The target is a bacterial ATPase, possibly just one domain of it: MEKIYIIGDIHTVSVFRLSGVEGVVSTADNALSKLEEIIVKRDAGIVLMTNDLAADLQARIREINLSMPSPVVIEIPAIDDTGGFRKSAMNYISEALGISL

The starting nanobody, numbered straight along its chain, is: QVQLQESGGGLVQAGGSLRLSCAASGRISRKYNMGWFRQAPGTEREFVAAIIRLIDSTYYADSVKGRFTISIDKAKNTVYLQMNSLKPEDTAVYYCAAGRFFNSASSPAYWGQGTQVTVSS

The predicted pose of the binder on its target:
Amino acid sequence: MEKIYIIGDIHTVSVFRLSGVEGVVSTADNALSKLEEIIVKRDAGIVLMTNDLAADLQARIREINLSMPSPVVIEIPAIDDTGGFRKSAMNYISEALGISL
Amino acid sequence: QVQLQESGGGLVQAGGSLRLSCAASGRISRKYNMGWFRQAPGTEREFVAAIIRLIDSTYYADSVKGRFTISIDKAKNTVYLQMNSLKPEDTAVYYCAAGRFFNSASSPAYWGQGTQVTVSS
Repeated sequence: MEKIYIIGDIHTVSVFRLSGVEGVVSTADNALSKLEEIIVKRDAGIVLMTNDLAADLQARIREINLSMPSPVVIEIPAIDDTGGFRKSAMNYISEALGISL
Repeated sequence: QVQLQESGGGLVQAGGSLRLSCAASGRISRKYNMGWFRQAPGTEREFVAAIIRLIDSTYYADSVKGRFTISIDKAKNTVYLQMNSLKPEDTAVYYCAAGRFFNSASSPAYWGQGTQVTVSS
């Protein structure tokens, strides 16, 4: 049973920490480093990452998703990009997997 | 390459129970999620239940919550669907699915051939 992480800005991380998701605050300059730190811990099942931070990491994210036994990296909007609508971590995960609920 | 074989379907009276099994052959990545979908005649295939293996989480369609339970025997690579309190509207062909994503063209899921469940009133 592995953890769910969120990499994002402080506002996004603050929202998700309340629901038992491990928060990692990052900027675009640090996003790759933060992702790799999580990978080396080997305790991540799912890594949620905001679209703005994932933008320049597409090749690495694809490599992780296709080649590694864990984690699965899922892109989500930053909280300020949702127009005030909030989804839970589990809702974002189900949508990414193609589960229609 | 993964092959899925469903079993356990059949005819049952309303209020009854059935347990479906889906055995997966081949080596299954820990990233492969497993689940059940169903399709009644004249309808689109709809989601029933799934297990997210990496985080041990389950999802259920609202129509089956509290009545159906999905489980997995990881040693046997077999997923089960315990269906209780069956209703005529549960009548459908039930499909097992396995994959990283259930609805992705770039990483298609594997599907079984289906097993018929018929619930009579």

All the structures and effects that follow come from computation, and none has been measured at the bench.

Our first trial is Ile55Ala/Ser57Asn, in the binder's CDR2. Ile55 rests against the target's Ile4, Gly45 and Ile46, while Ser57 only grazes its Met90. By the model, the variant is less likely to bind, and it cannot be placed reliably on the target. Alanine probably leaves a hydrophobic patch uncovered, though the two swaps cannot be judged separately. The starting design remains the reference, our best so far and the one we build on.

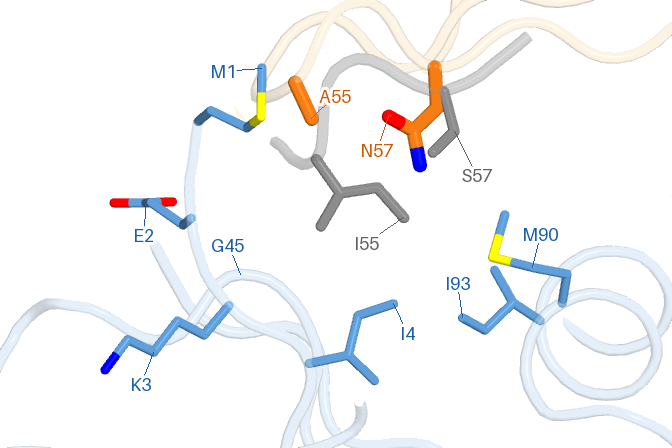
Ile55Ala/Ser57Asn is overlaid on the reference pose near the target's Ile4, Gly45 and Met90, with old side chains gray, new ones orange and target residues blue. In every panel, a dashed line is a polar contact in that particular model; the discussion ignores those that don't recur across predictions.

Next door, we try Leu54Val. Leu54 lies against the target's Gly45 and Ser70, and its backbone hydrogen-bonds to the backbone of Glu2. The model makes this design far less likely to bind and finds no dependable arrangement for it. Valine is also hydrophobic, but it is shorter and branches closer to the main chain, so it may not reproduce leucine's fit.

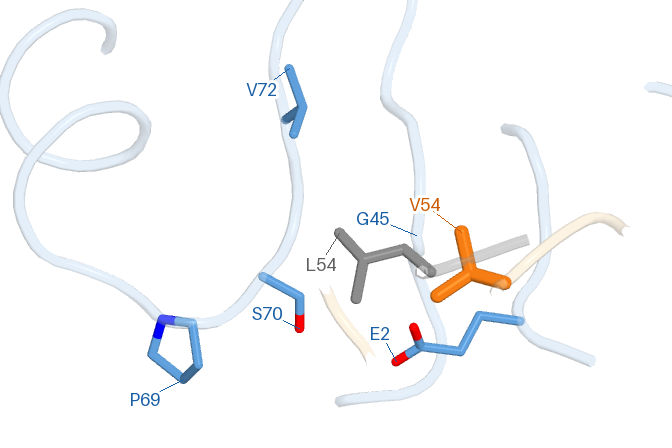
Leu54Val is shown with the target's Glu2, Gly45 and Ser70.

Arg30His/Phe102Leu changes two loops at once. In CDR1, Arg30 forms a salt bridge with the target's Glu2. In CDR3, Phe102 covers the target's Ile99 and makes a backbone-to-backbone hydrogen bond with Leu97. The modelled chance of binding falls sharply, and the position of the binder becomes uncertain. Histidine is short and mostly uncharged, and leucine lacks the broad ring, so either swap could be responsible.

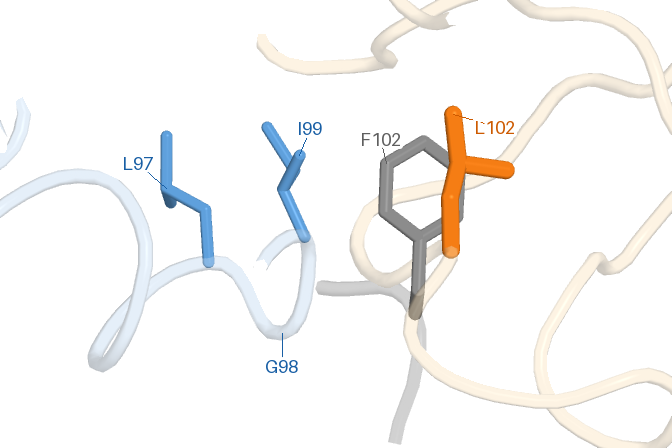
The Phe102Leu swap is shown beside the target's Leu97, Gly98 and Ile99.

Now take Ser57Pro, at the CDR2 serine that just brushes the target's Met90. Binding is much less likely, by the model, and no trustworthy complex emerges. So light a contact hardly explains that. Proline restricts the backbone and removes its amide hydrogen, which may distort the loop that carries Leu54 and Ile55.

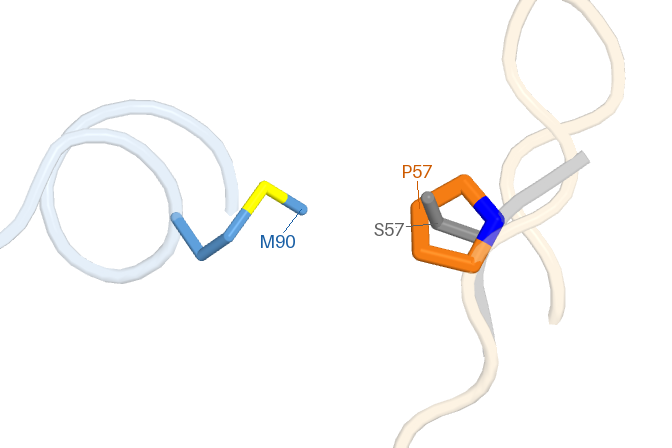
Ser57Pro is shown near the target's Met90.

In CDR3 we try Arg100Asp. The binder's arginine hydrogen-bonds to the backbone of the target's helical Leu66. This variant is far less likely to bind, says the model, which cannot settle on where it sits. A long, positive hydrogen-bond donor suits backbone carbonyl oxygens, whereas a short, negative aspartate would probably neither reach nor complement them.

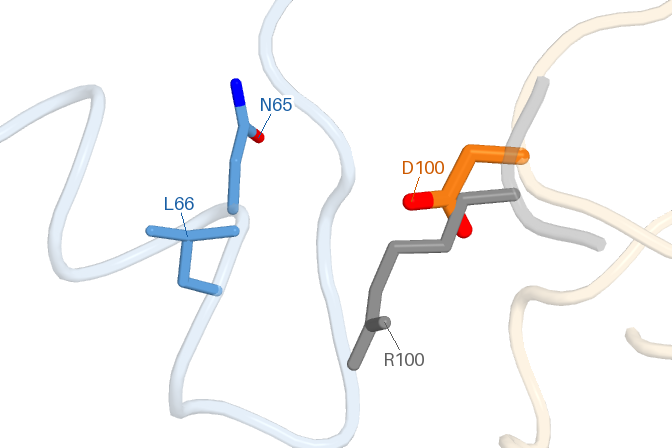
Arg100Asp is overlaid on the reference pose beside the target's Asn65 and Leu66.

Ala50Ser alters a CDR2 residue at the very edge of contact with the target's Ile99. The model rates it less likely to bind and gives no firm placement. A plausible reason is that serine brings a hydroxyl next to a hydrocarbon side chain that cannot hydrogen-bond with it.

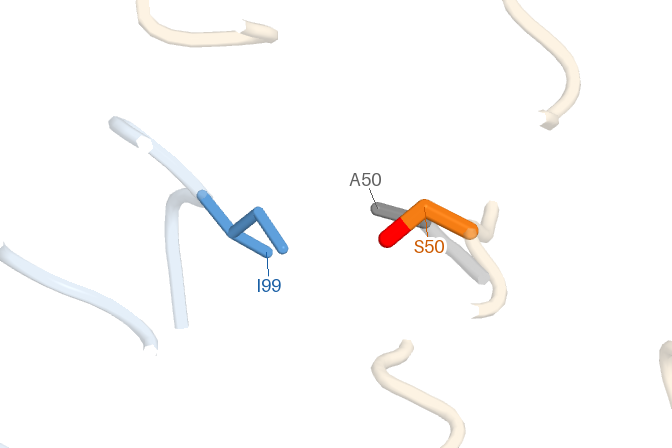
Ala50Ser is shown with the target's Ile99.

The next trial is Ile55Phe/Asp56Gln. Ile55 sits on the target's Ile4, Gly45 and Ile46, and Asp56 touches its Met1. By the model, the pair leaves the nanobody much less likely to bind, with its docking unresolved. A rigid ring may be too bulky for the space that isoleucine fills, but the glutamine could contribute too.

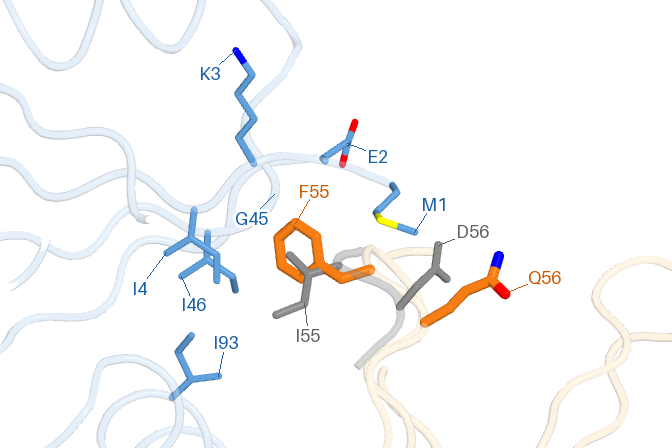
Ile55Phe/Asp56Gln is overlaid on the reference pose near the target's Met1, Ile4, Gly45 and Ile46.

Staying in CDR2, consider Ile52Asn/Leu54Val. Ile52 meets the target's Leu97, and Leu54 has its contacts with Glu2, Gly45 and Ser70. The likelihood of binding drops steeply in the model, and again there is no reliable complex to inspect. A polar amide looks a poor partner for Leu97, but Leu54Val causes a large drop by itself, so we learn little about position 52.

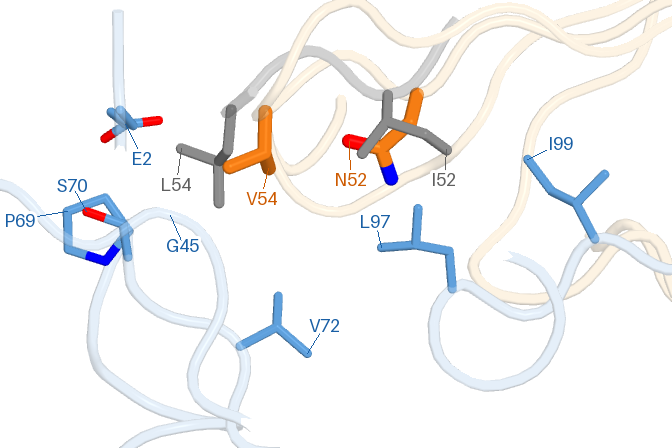
Ile52Asn/Leu54Val is shown with the target's Glu2, Gly45, Ser70 and Leu97.

Phe101Lys replaces a CDR3 ring that leans on Ala96 and Leu97, at the end of a target helix. The model judges the result far less likely to bind and cannot position it with any certainty. Those target side chains are nonpolar, so burying a charge against them is probably costly.

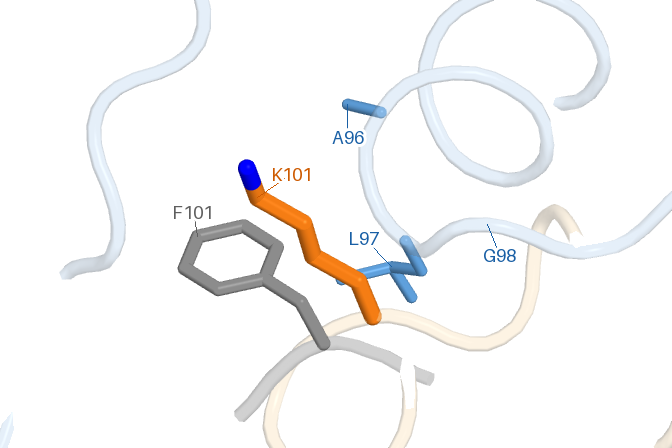
Phe101Lys is overlaid on the reference pose beside the target's Ala96 and Leu97.

With Ile55Pro, we return to the binder's contact with the target's Ile4, Gly45 and Ile46. This design is much less likely to bind, by the model, and its orientation is unclear. Proline may both shorten the reach into that patch and bend the loop. Nothing so far has displaced the starting design as the reference.

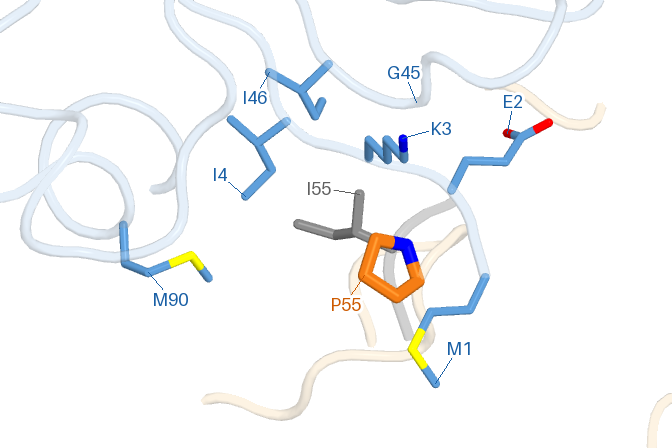
Ile55Pro is overlaid on the reference pose near the target's Ile4, Gly45 and Ile46.

Now we try Asp56Ser/Tyr59Ile, both in CDR2. Asp56 touches the target's Met1. Tyr59 lies across the target's Met90, Ser94, Ile99 and Leu101, and hydrogen-bonds to the Met90 backbone. The model finds the variant more likely to bind, and it becomes the reference.

Ser56 has no consistent partner here. Ile59 keeps Met90, Ile99 and Leu101 but gives up Ser94 and the hydrogen bond, and the binder's Leu54 loses its backbone bond to Glu2. An aliphatic side chain may suit this greasy cluster better, or removing the aspartate's charge may help. We cannot assign the credit, but the design evidently can do without those hydrogen bonds.

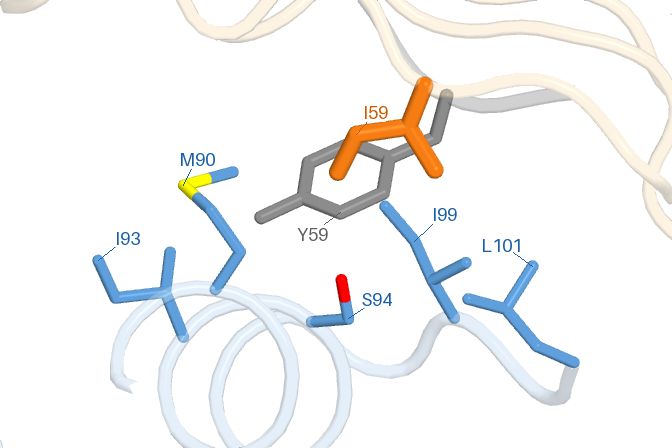
The Tyr59Ile swap is shown among the target's Met90, Ser94, Ile99 and Leu101.

On that background comes Phe101Val, at a CDR3 ring that now touches only the target's Leu97. Binding becomes more likely, by the model, so valine is carried into the new reference. It keeps the Leu97 contact, and the binder's Ile59 picks up the target's Ser94. Taken with the lysine result, this suggests that the position needs a nonpolar group and that a compact one lets the surfaces settle together more easily.

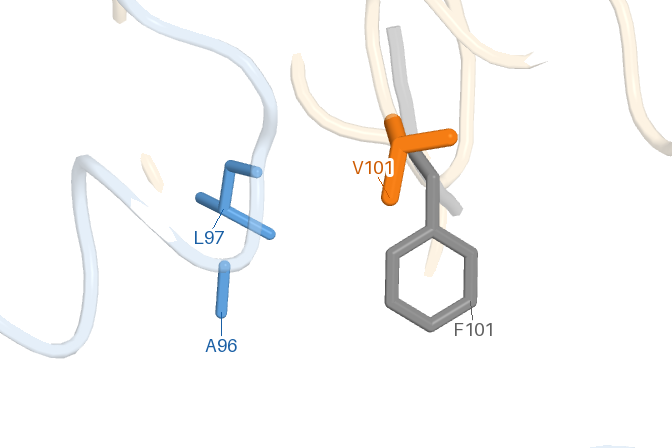
Phe101Val is shown beside the target's Ala96 and Leu97.

Ala50Leu revisits the alanine that scarcely reaches the target's Ile99. This design is more likely to bind in the model and takes over as the reference. Leu50 makes full contact with Ile99, although the binder's Leu54 slips away from the target's Ser70. Since serine did harm here and leucine helps, the likely explanation is a hydrophobic gap that alanine left partly empty.

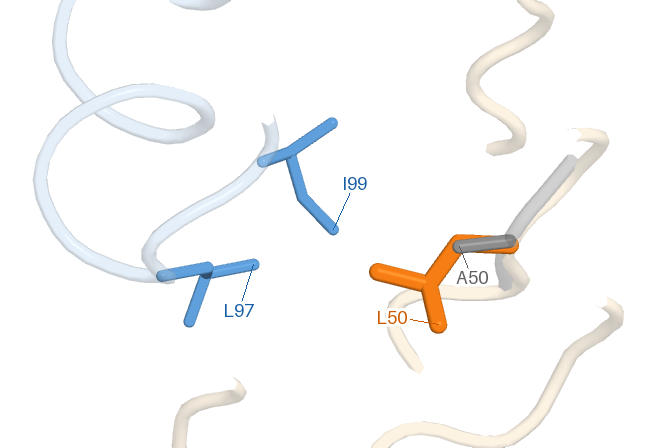
Ala50Leu is shown with the target's Leu97 and Ile99.

Ser56Asp/Val101Phe restores two original residues while keeping Leu50 and Ile59. In the current reference, Ser56 touches the target's Met1 and Val101 its Leu97. By the model, the variant is less likely to bind, so serine and valine stay.

Asp56 finds no lasting contact, while Phe101 reaches both Ala96 and Leu97. Elsewhere, the target's Ser70 regains the binder's Leu54 and loses its Lys31. The ring's wider reach is thus no guarantee of a better design. The result agrees with the earlier preference for valine, though the aspartate may share the blame.

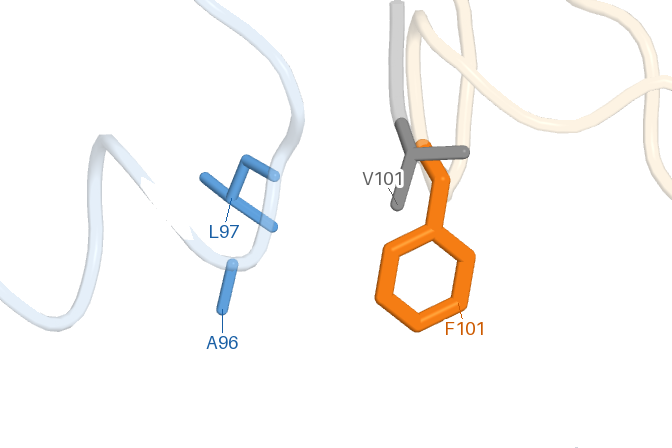
The Val101Phe swap is shown beside the target's Ala96 and Leu97.

We turn to Leu54Asp, where the leucine's remaining partner is the target's Gly45. The model considers this variant far less likely to bind and offers no convincing placement. Glycine has no side chain, so leucine can lie close against the backbone. Aspartate would probably bury a charge there, and it might also be repelled by the target's nearby Glu2.

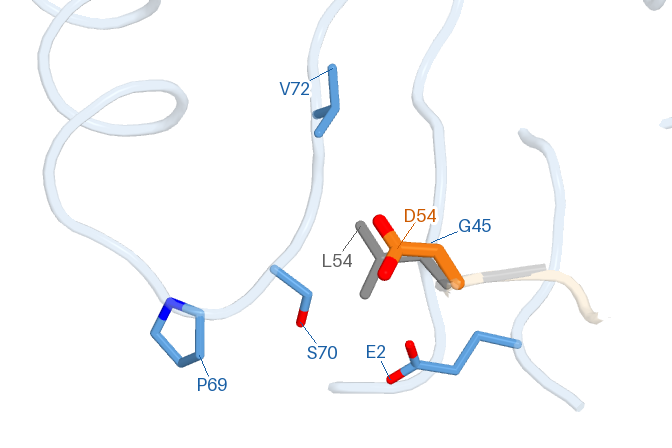
Leu54Asp is overlaid on the reference pose near the target's Glu2, Gly45 and Ser70.

Phe102Met changes the CDR3 residue that covers the target's Ile99 and bonds to the Leu97 backbone. The chance of binding is much lower, by the model. Met102 keeps the backbone bond but loses Ile99, and its binder neighbors come loose too, Val101 from the target's Leu97 and Asn103 from Gly98. Being hydrophobic seems insufficient here, and the flat, rigid ring may brace this whole stretch of the loop.

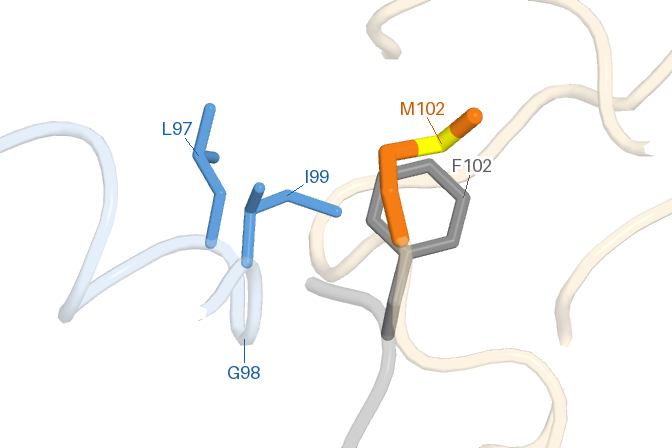
Phe102Met is shown with the target's Leu97, Gly98 and Ile99.

Back in CDR2, we try Leu54Tyr/Ser56Thr, at residues that touch the target's Gly45 and Met1, respectively. The model puts the variant far below the reference in likelihood of binding and cannot dock it dependably. Tyrosine may be too large, which would fit the picture from valine and aspartate of a site particular about shape and chemistry. The threonine's share is unknown.

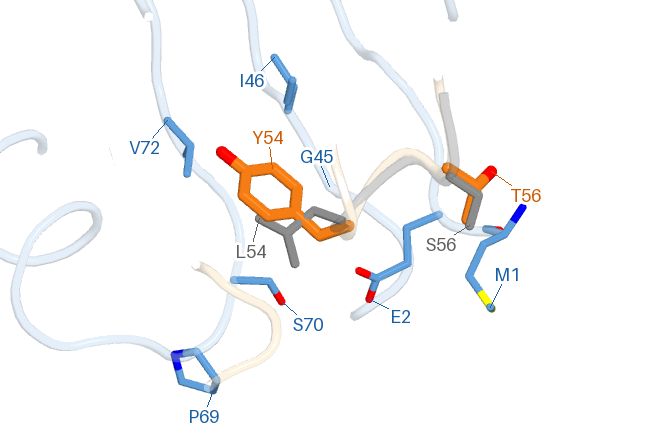
Leu54Tyr/Ser56Thr is overlaid on the reference pose near the target's Met1, Glu2 and Gly45.

Ile55Thr keeps a branched side chain at the position facing the target's Ile4, Gly45 and Ile46, but makes it smaller and polar. It is far less likely to bind, by the model.

Thr55 still touches the same residues. The binder's Ile52 even gains the target's Ile46, and Leu54 recovers Ser70 and its backbone bond to Glu2. In CDR3, however, Phe102 loses Ile99, and Arg100 loses the hydrogen bond that it makes to the Asn65 backbone in the reference. A hydroxyl among hydrocarbons is probably unfavorable, and the smaller residue may shift the binder at CDR3's expense.

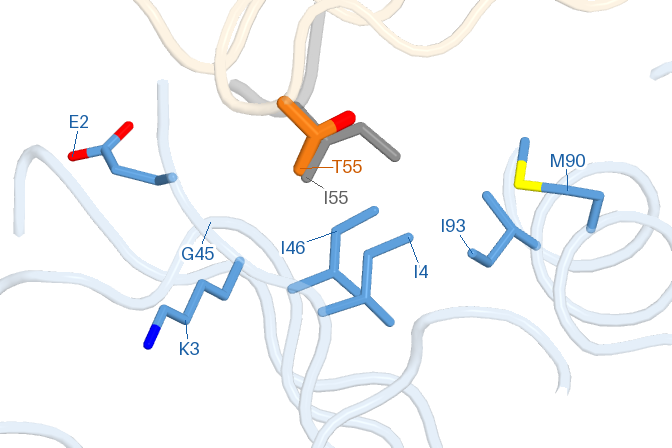
Ile55Thr is shown with the target's Ile4, Gly45 and Ile46.

Phe102Arg puts a long, charged side chain in place of the ring on the target's Ile99, at the residue that bonds to the Leu97 backbone. Binding is much less likely according to the model, which reaches no clear arrangement. Arginine presumably gives up the ring's snug fit, as methionine did, and adds a charge beside a nonpolar surface.

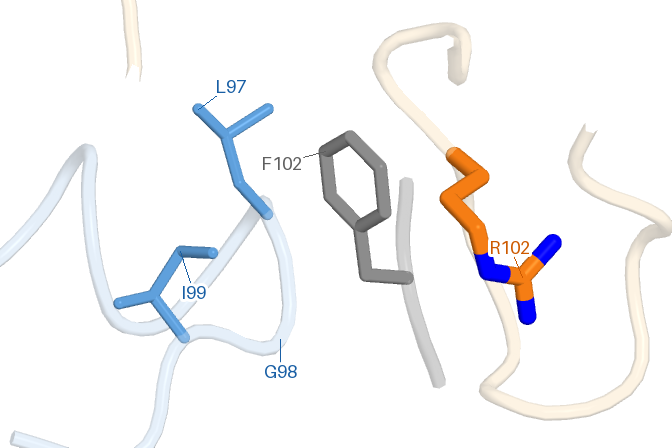
Phe102Arg is overlaid on the reference pose near the target's Leu97, Gly98 and Ile99.

The best design overall is therefore Ala50Leu/Asp56Ser/Tyr59Ile/Phe101Val. By the model, it is far more likely to bind than the starting nanobody, and its interface is predicted with confidence.

Its sequence is: QVQLQESGGGLVQAGGSLRLSCAASGRISRKYNMGWFRQAPGTEREFVALIIRLISSTIYADSVKGRFTISIDKAKNTVYLQMNSLKPEDTAVYYCAAGRVFNSASSPAYWGQGTQVTVSS

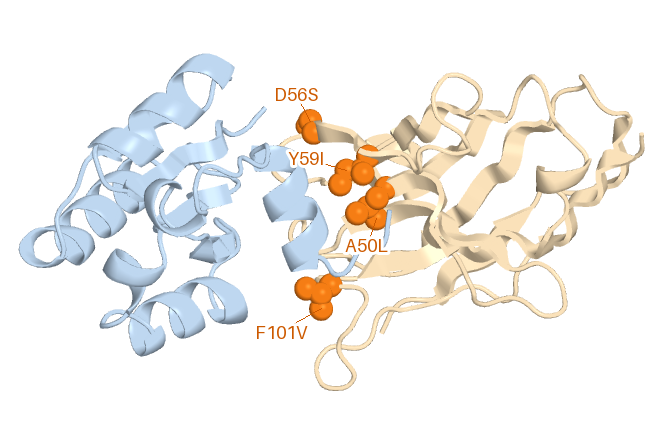
The whole final complex has the target in pale blue and the binder in pale orange, with the side chains that differ from the start as orange spheres.

So what does this target want? The predictions favor close hydrophobic cover of its C-terminal helix and tail. The binder's Leu50 and Phe102 meet Ile99, Ile52 and Val101 meet Leu97, Ile59 meets Met90 and Leu101, and framework Phe47 lies against Ile99 and Leu101. Size matters position by position, with leucine preferred to alanine at 50, valine to phenylalanine at 101, and the aromatic ring to the alternatives tried at 102. Ile59 and Ser56 are supported as a pair.

At the patch formed by the target's Ile4, Gly45 and Ile46, the predictions favor keeping the binder's Leu54 and Ile55, since every variant that changes either fares worse. Around these nonpolar contacts, they favor the long, positive Arg100, which reaches the target's backbone at Asn65. The best design also retains the salt bridge from Arg30 to the target's Glu2, and hydrogen bonds from Lys31 to the target's backbone at Ile64, Asn65, Met68 and Pro71, though Arg30 is never changed alone and Lys31 is never changed at all.

The predictions disfavor polar or charged side chains at binder positions 50, 54, 55, 101 and 102, aspartate at 100, and proline at 55 or 57. They favor nonpolar side chains of the right size and shape, even where another residue would touch more of the target.